Biochemist: The target is a DUF1499 domain-containing protein from Bacillaceae: MTIKACSKLTKNCVSTVNEKGGSSMNPISYSCSASEAMNHLRNVLFSMKGAEIAEQSGTRLHAVFTSDKLKFKDDVHFEMDEKAQNIHFRSSSRTGYYDFGVNRKRMEEIEERFKKESGT

The starting design is an 80-residue minibinder: EKVELEDLDDREFLRLLGHLYEAFLEHPDLYDEKGIDYAIDELKKAFSPYFSEKQFKKLKNILKKNSKEIKELFEKYKKQ

Here is the predicted structure of the unmutated complex.
């Protein structure tokens, strides 16, 4: 697993590898193939304002979200776990220390759209 | 060219609040008028390319008018 836990020094990050606490989230489950899940994830990201795919390699994807006016940049790293059939992720802000839930809300929206896209 | 405060979406506003919260943590006993001045000066370091002085003055007035509610919000957030 290449996904990292969030730093304890900030409150501007969520990750599926954090075991508990305000930075912890559950992975996104899927029932299709990892390749199909990746395609669904790409479609979700293409539908979201400010999202760009910076890199995709194998089972990994790196998206950058840029806000409209103030150009805040947040990094979202995804990794497909083919064996467990879930998507691990880390969503974090490049600047500041406190995001008041922005990264968590983003991942909740991505999961909602992914479930819709994939027919779950 | 310069951003108006009214044009920020909710998520950008929350991120701006995050920077204000950072200033609050540095000087919680100065959150009255002096603390508000400190917080505005800290915001100017990061956001002067985006906001005019008029917008910073508007933000200062918003903080003064709502200081009690903002302090309550930050105290609640700190306990999380």
């Amino acid at each position: 697993m290449t996904i990292k836990a969030c730093s304890k020094l900030t409150k501007n990050c969520v990750s599926t590898v954090n075991e508990k606490g305000g930075s912890s989230m559950n992975p996104i489950s899927y029932s299709c193939s990892a390749s199909e899940a990746m395609n669904h994830l790409r479609n979700v990201l293409f539908s979201m304002k400010g999202a760009e795919i910076a890199e995709q390699s194998g089972t990994r994807l790196h998206a950058v979200f840029t806000s409209d006016k103030l150009k805040f940049k947040d990094d979202v790293h995804f990794e497909m776990d083919e064996k467990a059939q879930n998507i691990h992720f880390r969503s974090s802000s490049r600047t500041g220390y406190y995001d008041f839930g922005v990264n968590r809300k983003r991942m909740e929206e991505i999961e909602e759209r992914f479930k819709k896209e994939s027919g779950t | 060219e310069k951003v108006e405060l009214e044009d920020l979406d909710d998520r950008e506003f929350l991120r701006l609040l995050g920077h204000l919260y950072e200033a609050f943590l540095e000087h919680p006993d100065l959150y009255d008028e002096k603390g508000i001045d400190y917080a505005i000066d800290e915001l100017k370091k990061a956001f002067s390319p985006y906001f005019s002085e008029k917008q910073f003055k508007k933000l200062k007035n918003i903080l003064k008018k709502n200081s009690k509610e903002i302090k309550e919000l930050f105290e609640k957030y700190k306990k999380q």

Where do they meet?

Structural biologist: Mainly at two target patches, one spanning S67 to D74 and presenting L70 and F72, the other presenting Y97, Y98, F100 and V102. The binder's first helix reaches both, its second meets L70 and F72, and its third meets Y98 and F100. All structures and binding outcomes here are computed, not measured.

Biochemist: Is the binder step F51→W/F74→V predicted to benefit target engagement?

Structural biologist: No, it is very detrimental. The new residues still touch the target's L70 and F100 respectively, but binder R11 loses its salt bridge to target E109. Resizing both aromatics may shift the first helix.

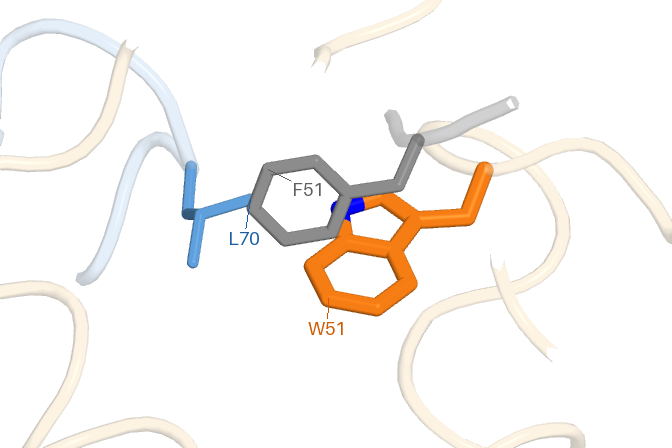
F51→W beside target L70, with the old side chain gray, the new one orange and target residues blue. These views use one predicted model apiece and draw its polar contacts as dashes; only those that persist from model to model count as bonds in the text.

Biochemist: How does predicted affinity change with E12→D/E22→L?

Structural biologist: It falls sharply. In the binder's first helix, the shorter D12 keeps hydrogen bonds to target S67 and the K69 and L70 backbone, but misses the D68 backbone. L22 still lies against target Y97 and Y98, though it has no polar group to offer them.

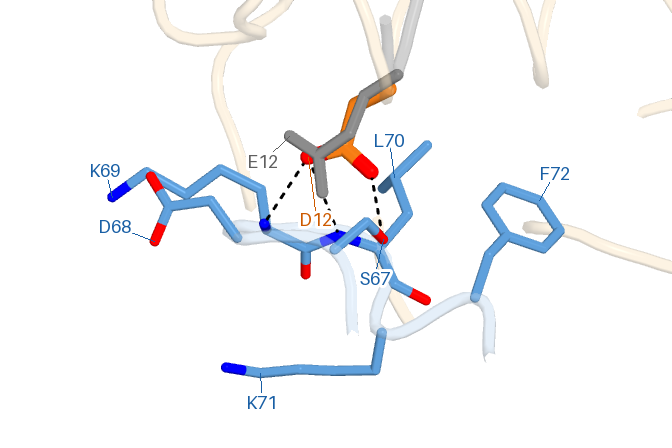
E12→D beside target residues S67 to F72.

Biochemist: Does predicted binding rise after E12→D/Y50→F?

Structural biologist: No, it stays about flat, so the starting design remains the current lead. D12 behaves as before, and F50, in the second helix, keeps tyrosine's contact with target L70. That suggests E22→L hurt the previous step, unless F50 compensates for D12 here.

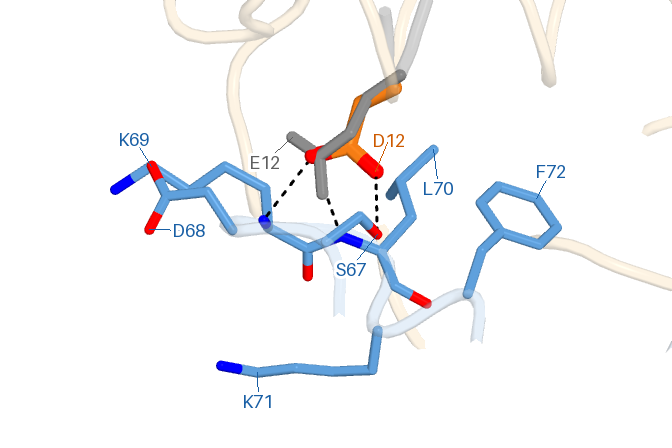
E12→D with target S67, D68, K69 and L70.

Biochemist: Can V3→Q/R11→V be regarded as beneficial?

Structural biologist: No, it is predicted to be detrimental. Polar Q3, in the binder's opening loop, keeps target K69 but lets go of L70. V11 only grazes target V102 and cannot form the salt bridge to E109.

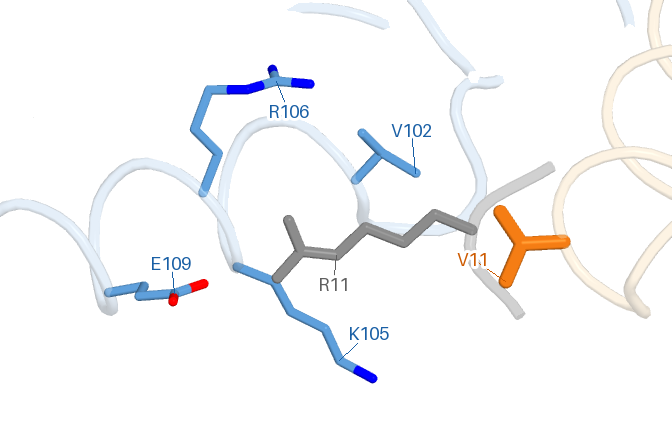
R11→V near target V102, K105, R106 and E109.

Biochemist: Describe the change in predicted affinity from R11→T/R15→K.

Structural biologist: It rises, and this becomes the current lead. T11 rests against target V102 without the E109 salt bridge, so that bridge appears dispensable. K15 preserves arginine's salt bridge to target D74 and hydrogen bond to S93, while binder E12 gains contact with target F72. Smaller side chains may seat the helix better, but neither replacement can be credited alone.

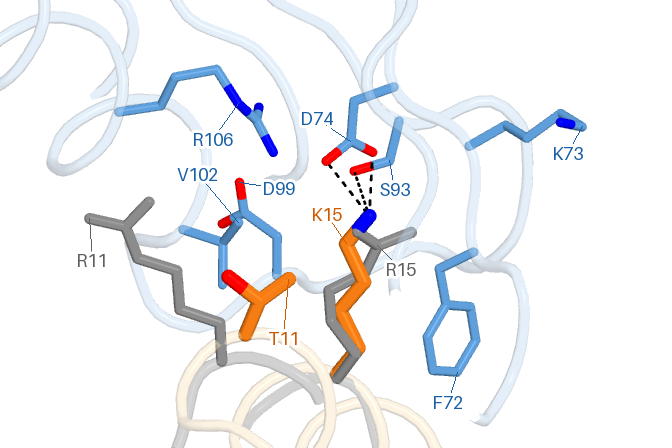
R11→T/R15→K with target F72, D74, S93 and V102.

Biochemist: Is binding expected to rise after D9→A/E22→H?

Structural biologist: No, it falls steeply. Binder loop position 9 has no steady target contact before or after. H22 keeps target Y97 but loses Y98, and binder E12 loses its hydrogen bond to the target's D68 backbone, so both patches may loosen.

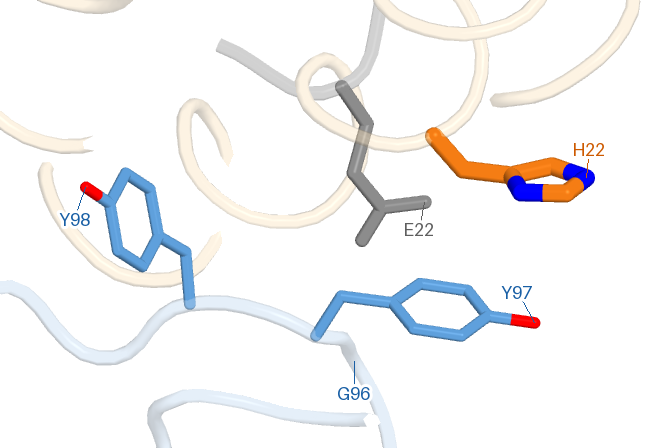
E22→H beside target G96, Y97 and Y98.

Biochemist: Does L8→W/F47→I benefit modelled engagement?

Structural biologist: No, it is highly detrimental. Bulky W8 meets target K69 instead of L70, and I47, in the second helix, still touches target F72. Binder K15 also loses its hydrogen bond to target S93, suggesting that the disturbance spreads.

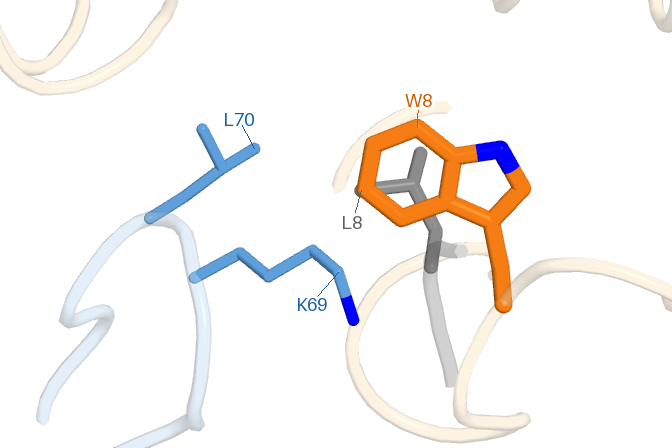
L8→W beside target K69 and L70.

Biochemist: What happens to predicted affinity with D10→N/E12→Q?

Structural biologist: It drops greatly. Binder position 10 makes no lasting contact either way. Q12 still hydrogen-bonds to the target's S67 to L70 stretch, but a neutral amide may suit backbone NH groups less well than a carboxylate does. Binder L17 and Y21 also lose target F100.

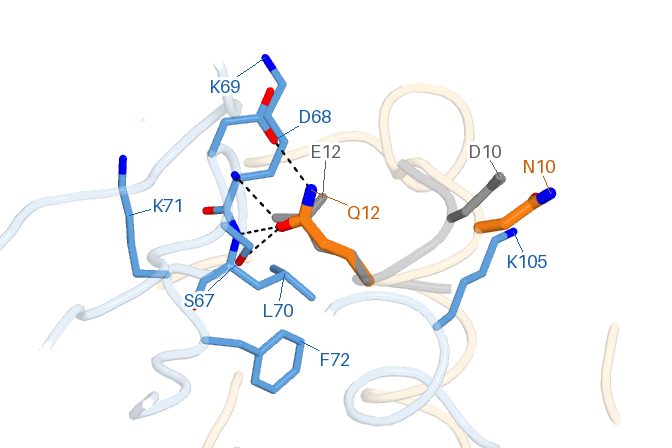
D10→N/E12→Q with target S67 to F72 and K105.

Biochemist: Does computed binding rise after L8→G/F74→M?

Structural biologist: No, it falls a long way. No reliable pose emerges, so contacts cannot explain it. Glycine does remove the side chain that met target L70, and methionine removes a ring that met target F100.

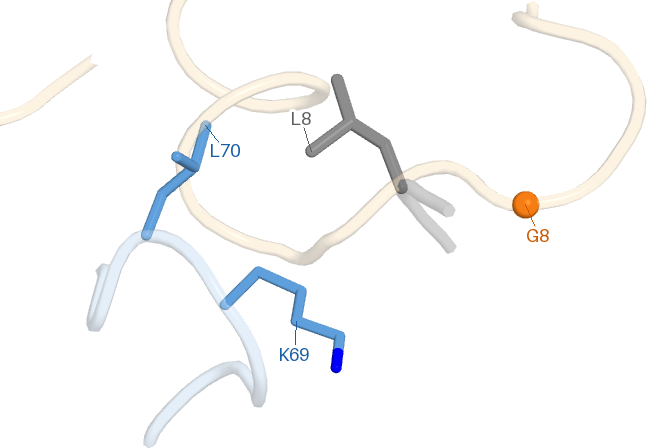
L8→G laid onto the earlier design's pose, near target K69 and L70.

Biochemist: Can L14→N/Y50→F be counted as beneficial?

Structural biologist: Yes, it is predicted to help, and both replacements join the current lead. N14, in the first helix, keeps target F100 but releases V102, while F50 stays against target L70. No new contact explains the gain. Losing a hydroxyl may suit that hydrophobic neighbour, but Y50→F brought no net gain alongside E12→D, so the credit is uncertain.

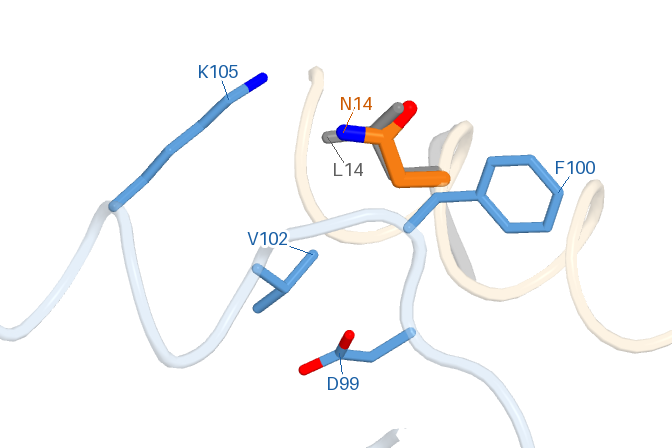
L14→N near target D99, F100, V102 and K105.

Biochemist: How does predicted affinity respond to F74→W/Y77→W?

Structural biologist: It falls sharply. In the third helix, W74 loses steady contact with target F100. W77 still meets target Y98 and F100 but lacks tyrosine's hydrogen bond to the F100 backbone. The larger rings probably fit this loop poorly.

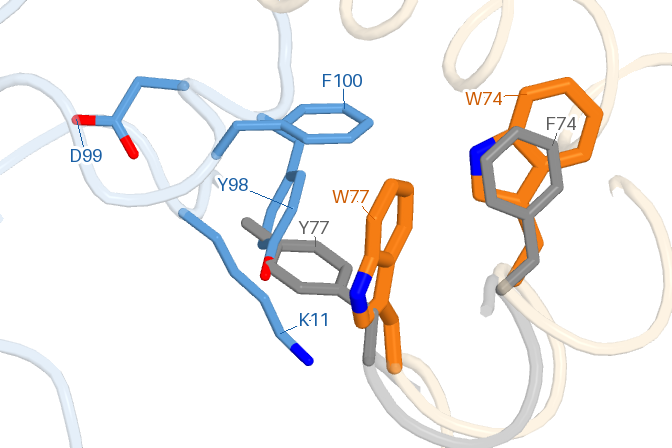
F74→W/Y77→W with target K11, Y98, D99 and F100.

Biochemist: Does predicted binding rise after L8→Y/L73→M?

Structural biologist: No, it drops heavily. The two leucines touched target L70 and F100 respectively, but the new pose is too uncertain to show what their replacements do.

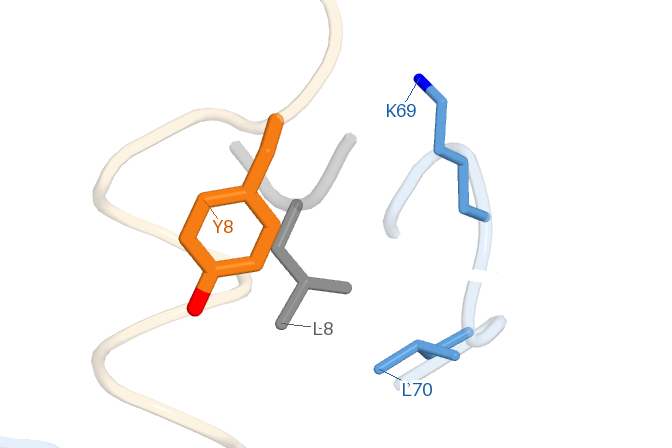
L8→Y near target K69 and L70.

Biochemist: Is K15→R/L73→K expected to benefit engagement?

Structural biologist: No, it is detrimental. R15 keeps its bonds to target D74 and S93 and adds hydrogen bonds to T95, but leaves V102. K73 still touches target F100, although a charge may be unwelcome in that hydrophobic cluster. Either replacement could be responsible.

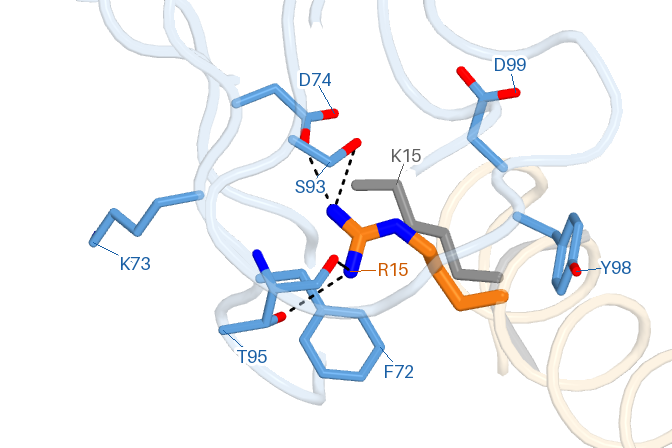
K15→R with target F72, D74, S93 and T95.

Biochemist: Describe the effect of V3→D/T11→W on predicted affinity.

Structural biologist: It falls greatly. W11 reaches beyond target V102 to F65, T66, S67, F72 and D74, while D3 gives up valine's contacts with target K69 and L70. The extra contacts may represent crowding, or may simply fail to repay that loss.

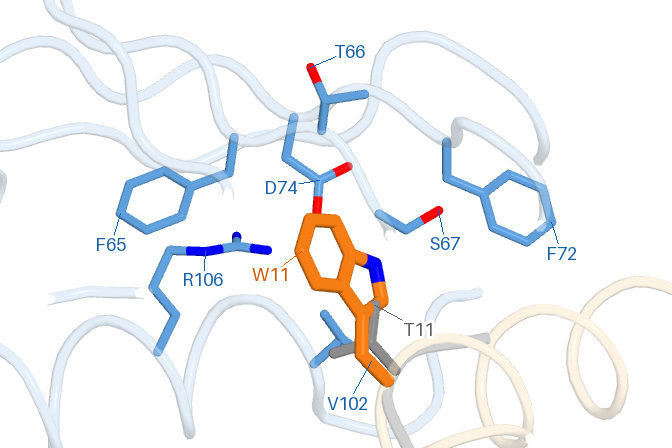
T11→W among target F65, T66, S67, F72, D74 and V102.

Biochemist: Does modelled binding rise after K15→M/F50→L?

Structural biologist: No, it falls steeply. L50 still touches target L70. M15 stays against target F72 but, lacking lysine's amine, loses the D74 salt bridge and S93 hydrogen bond. That is a plausible cause, though the step does not isolate it.

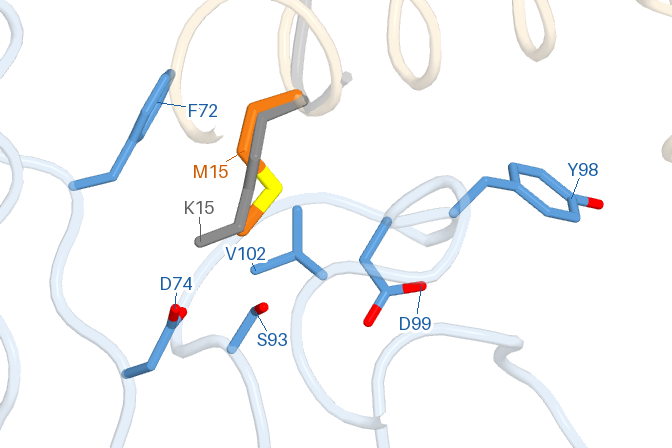
K15→M with target F72, D74, S93 and D99.

Biochemist: Can L17→F/G18→W be regarded as beneficial?

Structural biologist: No, it is predicted to be very detrimental, and no dependable pose results. In the current lead's first helix, L17 rests on target F100 and G18 just brushes target Y98 and F100. Larger side chains might take the space those rings need.

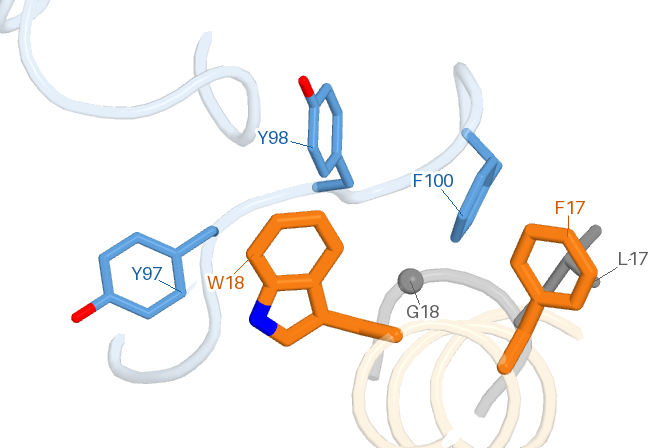
L17→F/G18→W near target Y97, Y98 and F100.

Biochemist: Where does predicted affinity go with E12→Q/N14→V?

Structural biologist: Far down. V14 keeps the contact with target F100. Q12 again trades the hydrogen bond to the target's D68 backbone for one to its side chain, and stops packing against L70. Both steps containing Q12 fare badly, which suggests the charge matters.

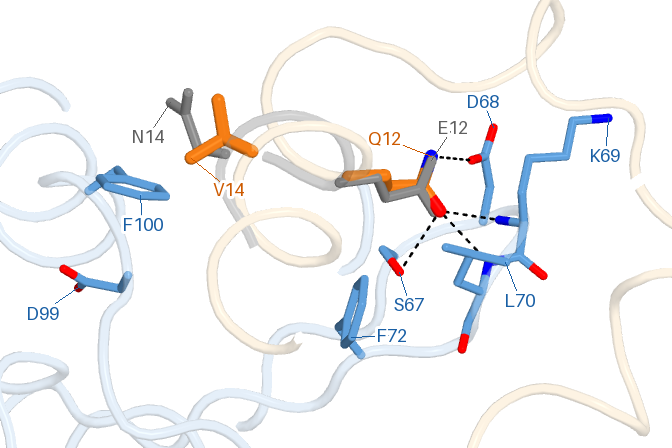
E12→Q/N14→V with target S67 to L70, F72 and F100.

Biochemist: Is binding predicted to rise after F74→Y/Y77→L?

Structural biologist: No, it falls sharply. Y74 no longer holds target F100, and L77 keeps its packing but cannot hydrogen-bond to the F100 backbone. Binder E22 and L25 also lose target Y98, so the whole aromatic loop may sit less snugly.

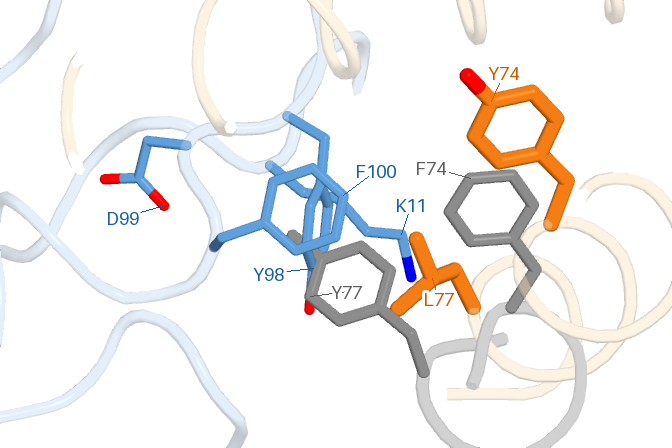
F74→Y/Y77→L with target K11, Y98, D99 and F100.

Biochemist: Which design comes out best overall?

Structural biologist: The current lead, carrying R11→T/L14→N/R15→K/Y50→F. It has a confidently modelled interface and better predicted binding than the start: EKVELEDLDDTEFNKLLGHLYEAFLEHPDLYDEKGIDYAIDELKKAFSPFFSEKQFKKLKNILKKNSKEIKELFEKYKKQ

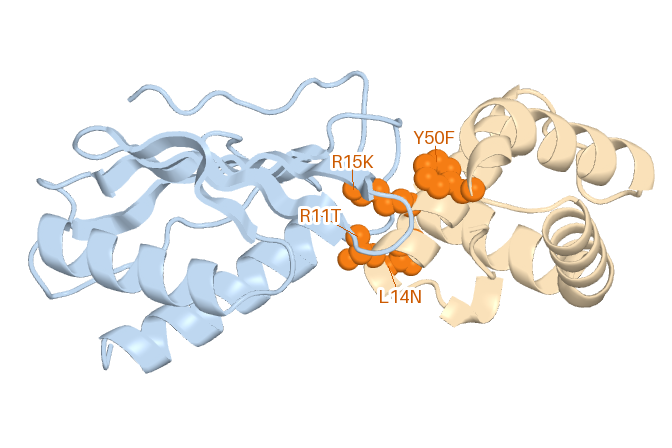
The final complex, with the target pale blue, the binder pale orange and side chains that differ from the start as orange spheres.

Biochemist: What does this target want from a binder?

Structural biologist: Replacements always come in pairs here, so individual preferences are inferred. The predictions favor two charged anchors on the binder: a carboxylate at 12 for the target's S67 to L70 stretch, and a positive side chain at 15, lysine in the best design, for target D74 and S93.

Around them, they favor hydrophobic cover, with binder V3, L8, F50 and F51 on target L70, and binder F47 on target F72. The target's Y97, Y98 and F100 are best served by binder L17, Y21, E22, L25, L73, F74 and Y77, with Y77 also hydrogen-bonding to the backbone. Small polar residues suit binder positions 11 and 14.

They disfavor neutralizing either anchor, putting polar residues at binder position 3, replacing L8, E22, F74 or Y77, and introducing tryptophan at 11, 18 or 51, even where the bulk adds contacts.